Editing an antibody Fv against a winged helix-turn-helix regulator

The starting design is an antibody Fv that sits against a winged helix-turn-helix transcriptional regulator from Bacillales, possibly one domain of it, using loops from both chains.

Target: MTCVNDKGQLSPTQRKLLEVIDNNSLSIEKISEQTGLPMFKVRSNLREMNQNGIILEQDGLYRINP

Starting design: VH: QVQLQQPGTELVNPGASLKMSCKTSGYTFNNLYIHWVKQTPGQGLEWIGAITLQSGSTSYSQKFKGKATLTTDTSSSTAYMQLSSLTSEDSAVYYCARSKLLAMGYWGQGTSVTVSS VL: QIVLTQSPSSLAVSVGEKVTLSCKSSQSLVRPQNGYVYLAWYQQKSGRSPKLLLHWLSIRDSGVPDRFTGSGSGTDFTLTISSVKAEDLAVYYCQQTHNGISTFGGGTKLEIK

Backbone model:
């Protein structure tokens, strides 16, 4: 259904992004390619997820915050 | 389908070392973890440690430092665990498991280790 | 290290009953960085490998029936089976990861009357 914390729910798009970066640090370009989502949608969702600490960014690569 | 291949049974002498394998099919992931878990009757599941398949980076339960050593061979997508100085307390089923969204999503069938007395 | 204490150690219920299994942590599992709880639940049937049921507190793994739900806060967590079926006979374990170190609870054995 949905992931929930005290800060809110993840959208269906954000859940798809988590699945794509499962066990991988990937660039926005690779995430867009693998999800089929446009770059602007990937970028905006990754920014939101990074701000709330569910993912990490380093050197242009994104991964789940372990 | 993701499968982790483990040998089924190992019989070993006390004081020996044993190296067991865990081969996972299909993937090259840069952050994939292989976890190792011990199970003895009455004690349930005990986490031993984990290793990143590509980098070889490890973490260990304090209890198993000095007992277990985790390594990988990335060219064959195989993780290894070596148990040293075996005693009867090491007789157990040992599972490997593959990470999925920070949990242990895929499990091998386990290696049953018997240390003869 | 973080200790997970599961209760009860065993219980027996009839098919169709609601079951609630407890997992208590020695310290908060709420990640201060993001507010999420990375707690997982596993089902292990006799002679079989453990099977992931839930992760991230409440997300069901693929193929897990919706009668299994996870909840909790801080240090107190529950696995709920809304209407038990005969095939739910198993031992259930909770598990957490903190700073790269995982621990399991001691397990709860669910029996069917």
């Amino acid at each position: 259904m949905t992931c929930v914390n005290d800060k809110g729910q993840l959208s269906p798009t954000q859940r798809k992004l988590l699945e794509v970066i499962d066990n991988n640090s990937l660039s926005i370009e690779k995430i867009s390619e693998q999800t089929g989502l446009p770059m602007f949608k990937v970028r905006s969702n990754l920014r939101e997820m990074n701000q709330n600490g569910i993912i990490l960014e380093q050197d242009g690569l994104y991964r789940i915050n372990p | 389908q993701v499968q982790l291949q483990q040998p089924g049974t190992e019989l070993v002498n006390p004081g020996a070392s044993l190296k067991m394998s865990c081969k996972t099919s299909g993937y090259t992931f840069n952050n994939l973890y292989i976890h190792w878990v011990k199970q003895t009757p009455g004690q349930g599941l005990e986490w031993i440690g984990a290793i990143t398949l590509q980098s070889g980076s490890t973490s260990y339960s304090q209890k198993f430092k000095g007992k277990a050593t985790l390594t990988t061979d990335t060219s064959s997508s195989t993780a290894y665990m070596q148990l040293s100085s075996l005693t009867s307390e090491d007789s157990a089923v040992y599972y490997c498991a593959r990470s999925k969204l920070l949990a242990m999503g895929y499990w091998g069938q386990g290696t049953s280790v018997t240390v003869s007395s | 290290q973080i200790v997970l204490t599961q209760s009860p150690s065993s219980l027996a219920v009839s098919v169709g009953e609601k079951v609630t299994l407890s997992c208590k942590s020695s310290q908060s599992l709420v990640r201060p960085q993001n507010g999420y709880v990375y707690l997982a639940w596993y089902q292990q049937k006799s002679g079989r490998s453990p099977k992931l049921l839930l992760h991230w507190l409440s997300i069901r793994d693929s193929g897990v029936p919706d009668r299994f739900t996870g909840s909790g806060s801080g240090t107190d967590f529950t696995l709920t089976i809304s209407s038990v079926k005969a095939e739910d006979l198993a031992v259930y374990y909770c598990q957490q990861t903190h700073n790269g170190i995982s621990t399991f609870g001691g397990g709860t054995k669910l029996e069917i009357k």

Every structure and effect here comes from computational prediction, and none has been confirmed by experiment. Numbering runs sequentially along each chain. Binder residues carry VH or VL, and unprefixed residues belong to the target.

CDR-H1 lies along the target's Asn23–Ser25 loop and reaches Arg63. In CDR-H3, VH Ser99 hydrogen-bonds to Asn23, VH Leu101 rests against Leu18, Glu19 and Asp22, and VH Leu102 meets Ile64 and Pro66. VL Arg31 and VL Asn34 bond to the backbone of Pro66 and Gly53, respectively. VL Tyr36 covers Val4 and Ile54, while VL Trp56 covers Leu18, Ile54 and Ile64. Each step edits the parent, the best design so far, and is compared with it.

1. Q: True or false: VH S99D + VH L101K + VL N34E is predicted to outperform the parent. A: False, it falls far behind. The model cannot place this variant reliably, so the new contacts are unknown. Three neutral contact residues become charged at once, and no single edit can be blamed.

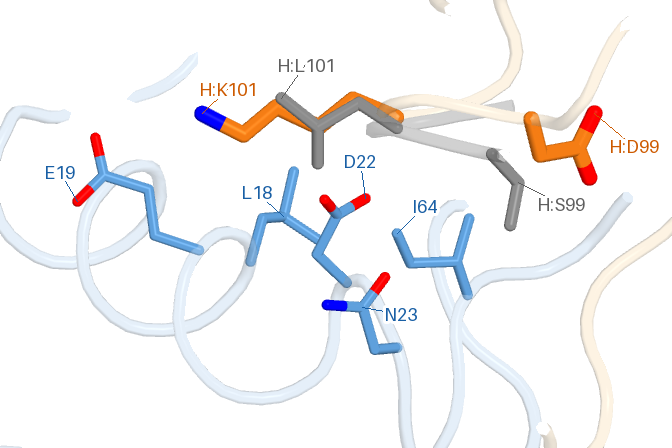
VH L101K and VH S99D near Leu18, Asp22 and Asn23, with old side chains gray, new ones orange and target residues blue. The close-ups each come from a single predicted structure, whose polar contacts are dashed; the description keeps to bonds found in a majority of the models.

2. Q: VH N30L + VH S99Q + VL S58N: keep or toss? A: Toss; predicted binding worsens. VH Leu30 gives up the hydrogen bonds to Asn24 and Ser25, VH Gln99 bonds to Asp22 instead of Asn23, and VL Asn58 grazes Asn5. The pose shifts, and the weakened hold on the Asn23 loop may explain the loss.

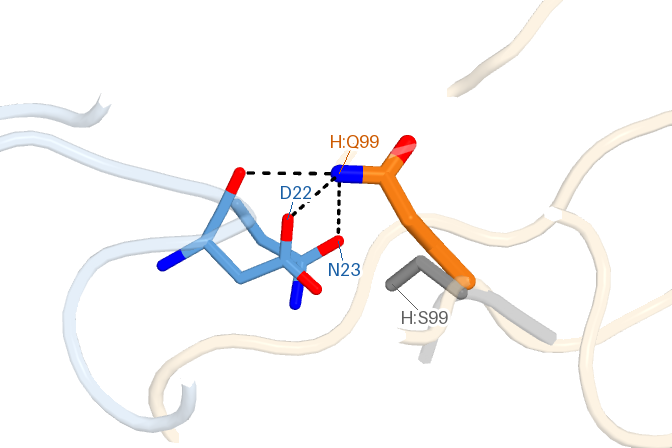
VH S99Q near Asp22 and Asn23, with the old binder laid onto the new pose.

3. Q: Is VH F29S a good or bad idea for binding? A: Neither; predicted binding holds about steady, and the parent stays. Serine still touches Asn23 but no longer Asn24. Neighboring contacts are both gained and lost, and the aromatic ring appears dispensable.

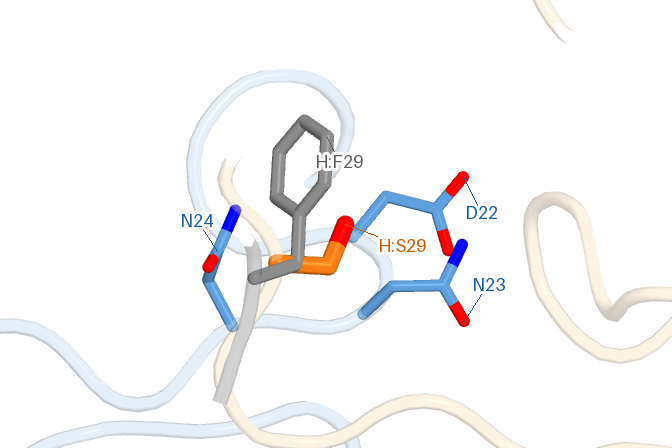
VH F29S beside Asp22, Asn23 and Asn24.

4. Q: Is the VH N31H variant a stronger binder than the parent, or a weaker one? A: Stronger, by prediction, and it becomes the parent. Histidine keeps the backbone bond to Asn23 and the contact with Arg63, and trades a hydrogen bond to Ser25 for packing against Asn24 and Ser25. Its flat, polar ring may fill the space between loop and strand better.

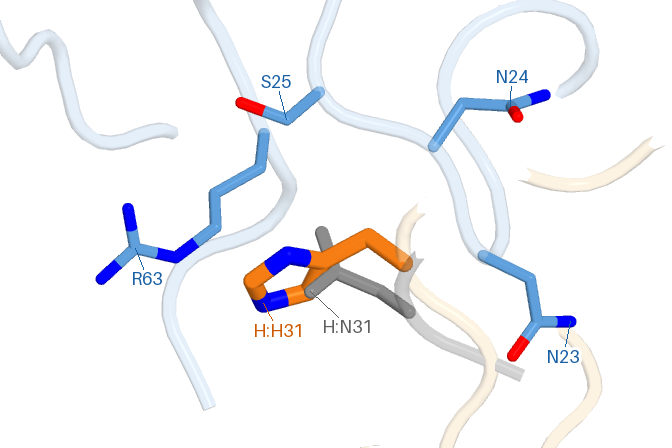
VH N31H among Asn23, Asn24, Ser25 and Arg63.

5. Q: True or false: VH L101N should outperform the parent. A: False, it is predicted to do far worse. Asparagine keeps the backbone bond to Asp22, adds a side-chain bond there and touches Ile64, but leaves Leu18 and Glu19. A new hydrogen bond apparently cannot repay the lost nonpolar packing against this helix.

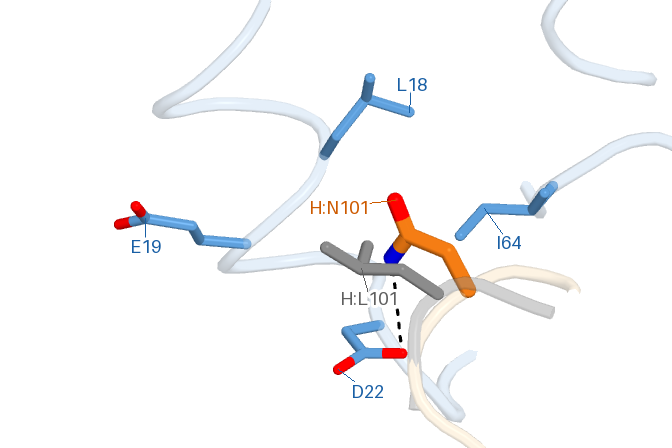
VH L101N with Leu18, Glu19, Asp22 and Ile64.

6. Q: VL I59L: keep or toss? A: Either; predicted binding is about the same, so the parent stays. Isoleucine lies against Arg15, whereas leucine only brushes it, suggesting that this contact contributes little.

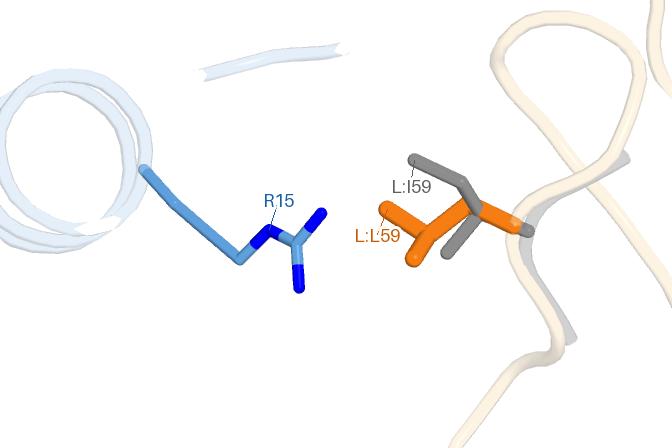
VL I59L beside Arg15.

7. Q: VH F29S + VH S99L + VL I59T: good idea or bad? A: Bad; predicted binding drops. VH Ser29 and VH Leu99 both bond to Asn23, and VL Thr59 skims Arg15 and Gly8–Leu10, but VH His31 loses its backbone bond to Asn23. Since VH F29S was neutral earlier, suspicion falls on the other edits or their combination.

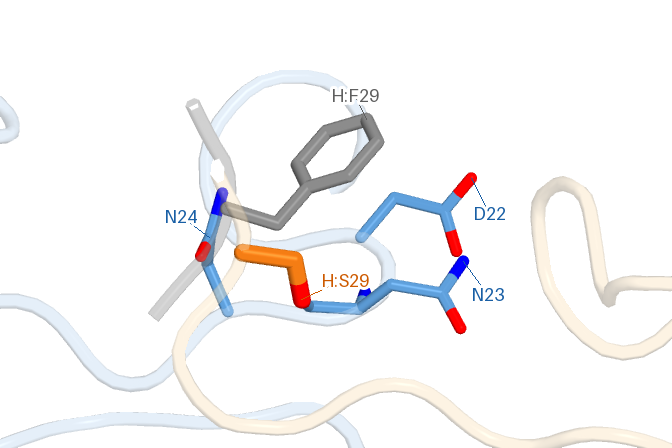
VH F29S with Asp22, Asn23 and Asn24.

8. Q: Is VH F29P + VL G35H stronger or weaker than the parent? A: Neither; it is expected to bind about equally, and is not carried forward. VH Pro29 contacts Asn23 and Asn24, while VL His35 only skirts the target's N-terminal loop. Hydrogen bonds around CDR-H1 rearrange without evident profit.

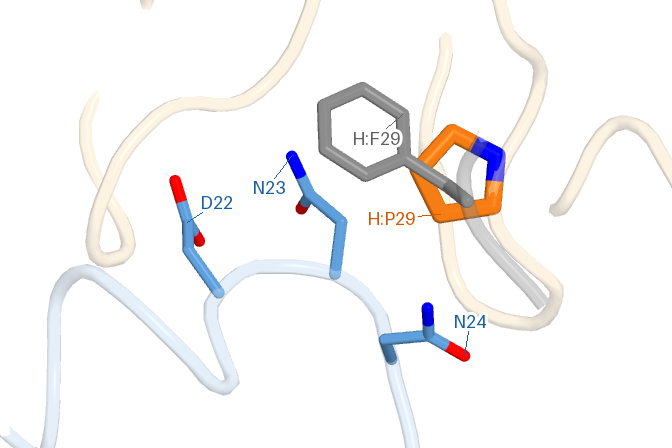
VH F29P next to Asp22, Asn23 and Asn24.

9. Q: True or false: VH L32H would bind better than the parent. A: False, the prediction is far worse. Leucine sits against Asn23, and with histidine no dependable pose emerges. Contacts cannot show why, but leucine's shape may support the CDR-H1 conformation.

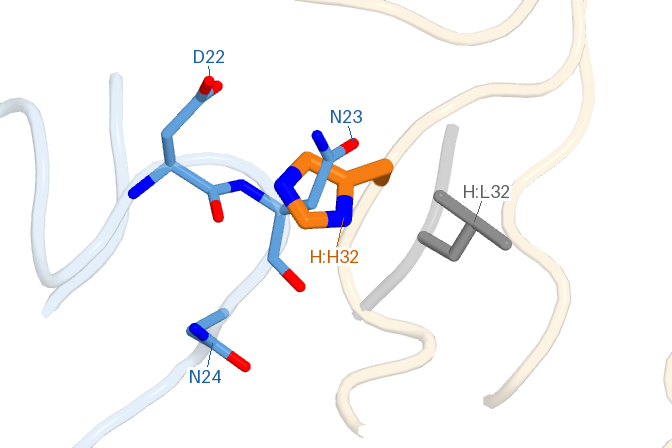
VH L32H near Asp22, Asn23 and Asn24, with the variant laid onto the earlier design's pose.

10. Q: VH N30T + VL Y36F: keep or toss? A: Keep; predicted binding improves, giving a new parent. VH Thr30 retains the bonds to Asn24 and Ser25 and adds a backbone bond to Asn23. Lacking the hydroxyl, VL Phe36 loses a bond to the Gln9 backbone, but it still covers Gly8–Leu10 and Ile54 and now reaches Asn5. Either edit could be responsible.

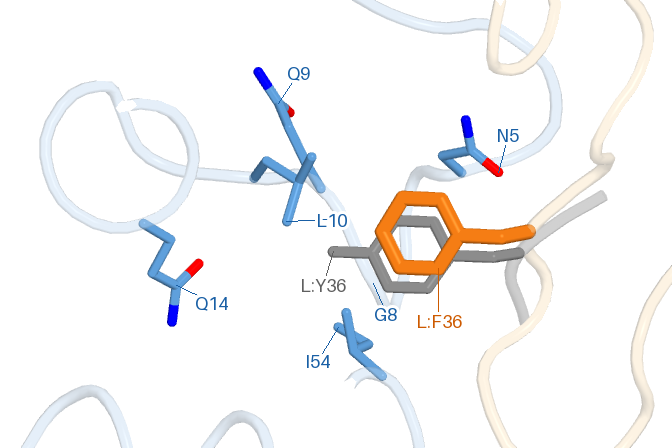
VL Y36F against Asn5, Gly8, Gln9, Leu10 and Ile54.

11. Q: Would VL R31P be a good or bad idea? A: Bad; predicted binding falls sharply. Arginine donates a hydrogen bond to the backbone of Pro66, whereas proline has no donor and makes no lasting contact. VH His31 also loses its bond to Arg63. Both the missing anchor and a stiffened CDR-L1 could contribute.

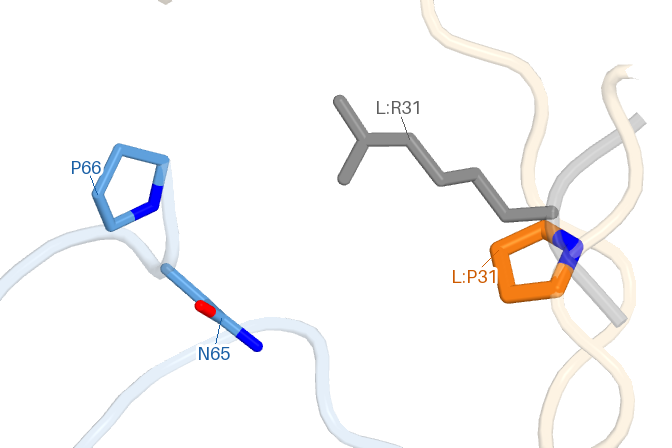
VL R31P near Asn65 and Pro66.

12. Q: Does VH L32Y + VH L102Y + VL G35L make a stronger binder or a weaker one? A: A much weaker one, by prediction, with no trustworthy pose. Tyrosines replace the leucines that meet Asn23, Ile64 and Pro66, and a glycine at the edge of the site gains a side chain. Crowding is plausible, but the edits cannot be separated.

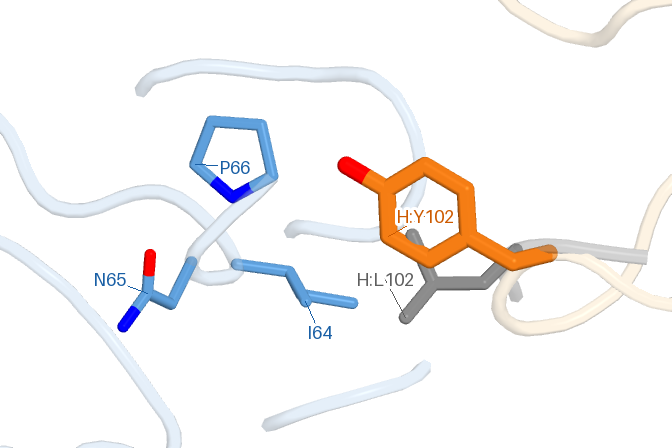
VH L102Y near Ile64, Asn65 and Pro66.

13. Q: True or false: VL V37I is expected to beat the parent. A: False, the two roughly tie, and the parent stays. Valine only grazes Asn5 and isoleucine makes no consistent contact, so little seems to be at stake.

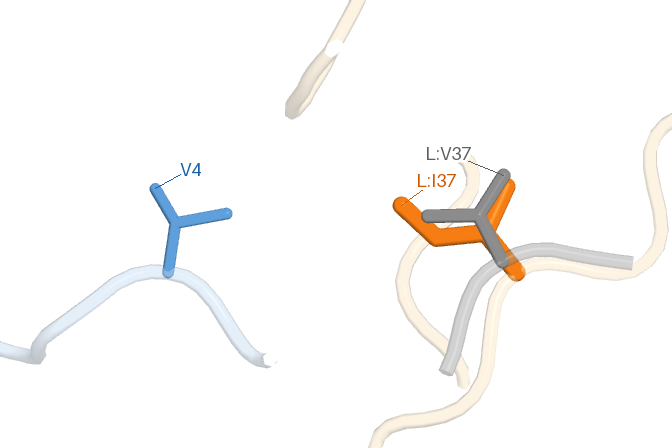
VL V37I with Val4.

14. Q: VH F29L + VH Y33R + VL F36M: keep or toss? A: Keep; modelled binding improves, and this becomes the parent. VH Leu29 preserves packing with Asn23 and Asn24. VH Arg33 gives up tyrosine's bond to Arg63 and finds no stable partner. VL Met36 leaves the ring's broad footprint for Cys3 and Val4, nonpolar partners that may suit its flexible side chain. The contacts do not clearly explain the gain or assign it to one edit.

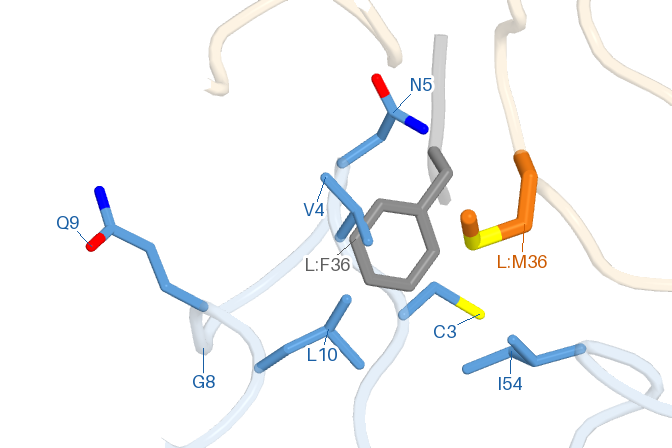
VL F36M with Cys3, Val4, Gln9, Leu10 and Ile54.

15. Q: VH L32N + VL N34R + VL S58G: good idea or bad? A: Bad; computed binding drops steeply. VH Asn32 loses leucine's packing and backbone bond with Asn23. VL Arg34 bonds to Asn65 instead of the Gly53 backbone, and VL Gly58 loses a glancing touch on Val4. Step 9 makes the loss of VH Leu32 a likely contributor, though it is not isolated here.

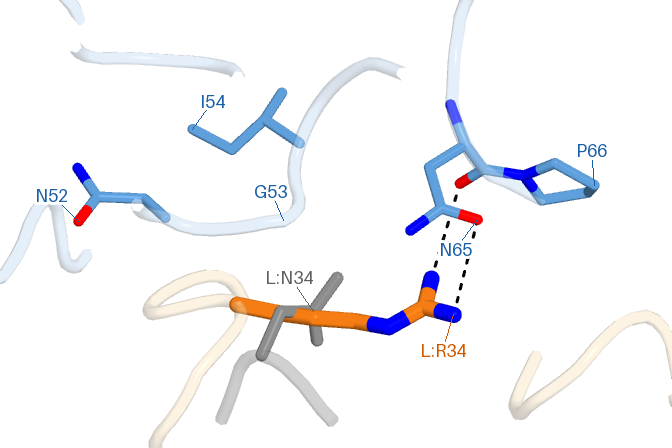
VL N34R near Asn52, Gly53 and Asn65.

16. Q: Is VH H31N + VL G35N + VL M36Y stronger or weaker than the parent? A: Far weaker, as predicted. VH Asn31 stays against Asn23 and Asn24 but loses histidine's bonds to Ser25 and Arg63. VL Asn35 meets Val4, and VL Tyr36 moves from Cys3 and Val4 to Gly8–Leu10 and Ile54. The result agrees with step 4's preference for histidine, although all three edits may matter.

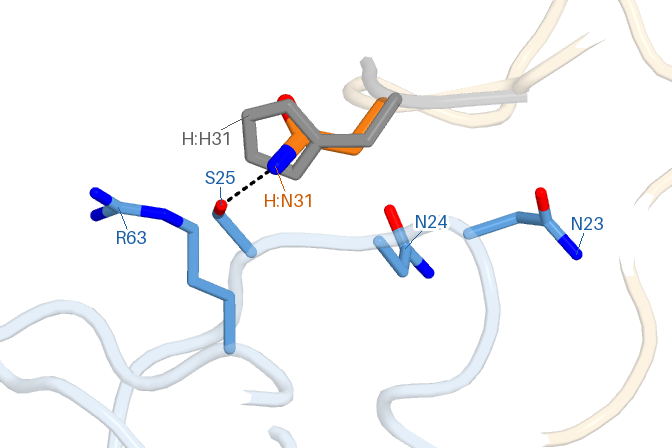
VH H31N with Asn23, Asn24, Ser25 and Arg63.

The best design comes from step 14. It differs from the start by VH F29L + VH N30T + VH N31H + VH Y33R + VL Y36M, and is predicted to bind far better, with a confidently modelled interface.

Final design: VH: QVQLQQPGTELVNPGASLKMSCKTSGYTLTHLRIHWVKQTPGQGLEWIGAITLQSGSTSYSQKFKGKATLTTDTSSSTAYMQLSSLTSEDSAVYYCARSKLLAMGYWGQGTSVTVSS VL: QIVLTQSPSSLAVSVGEKVTLSCKSSQSLVRPQNGMVYLAWYQQKSGRSPKLLLHWLSIRDSGVPDRFTGSGSGTDFTLTISSVKAEDLAVYYCQQTHNGISTFGGGTKLEIK

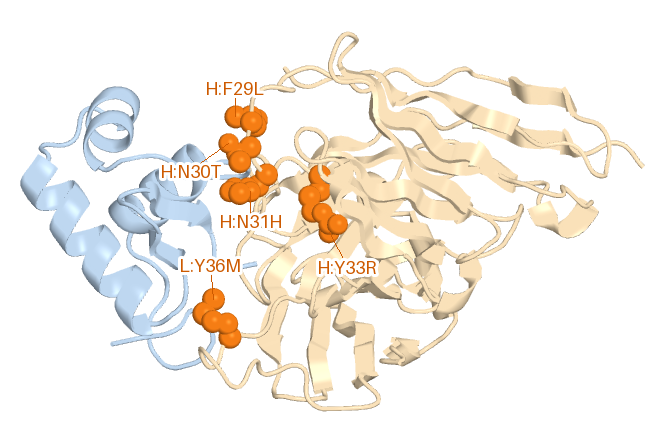
The final complex, with the target pale blue, the binder pale orange and side chains that differ from the start as orange spheres.

What does this target want? The predictions favor a close hydrogen-bonded fit along Asn23–Ser25, supplied by VH Thr30, VH His31, VH Leu32 and the small, polar VH Ser99. Histidine at VH 31, which also reaches Arg63, is the only gain traced to a single edit.

Beside that loop, they favor nonpolar cover: VH Leu101 on Leu18, VH Leu102 on Ile64 and Pro66, VL Trp56 over Leu18, Ile54 and Ile64, and VL Met36 on Cys3 and Val4. The tryptophan is never varied, and the last two gains each include an edit at VL 36 alongside others. Hydrogen-bond donors at VL 31 and VL 34 hold the backbone of Pro66 and Gly53.

VH 29 appears tolerant, as do VL 37 and VL 59 for conservative swaps. The predictions argue against replacing VH Leu32, making VH 101 polar or putting proline at VL 31. They also caution against larger side chains at VH 99, though these appear only in combination with other edits.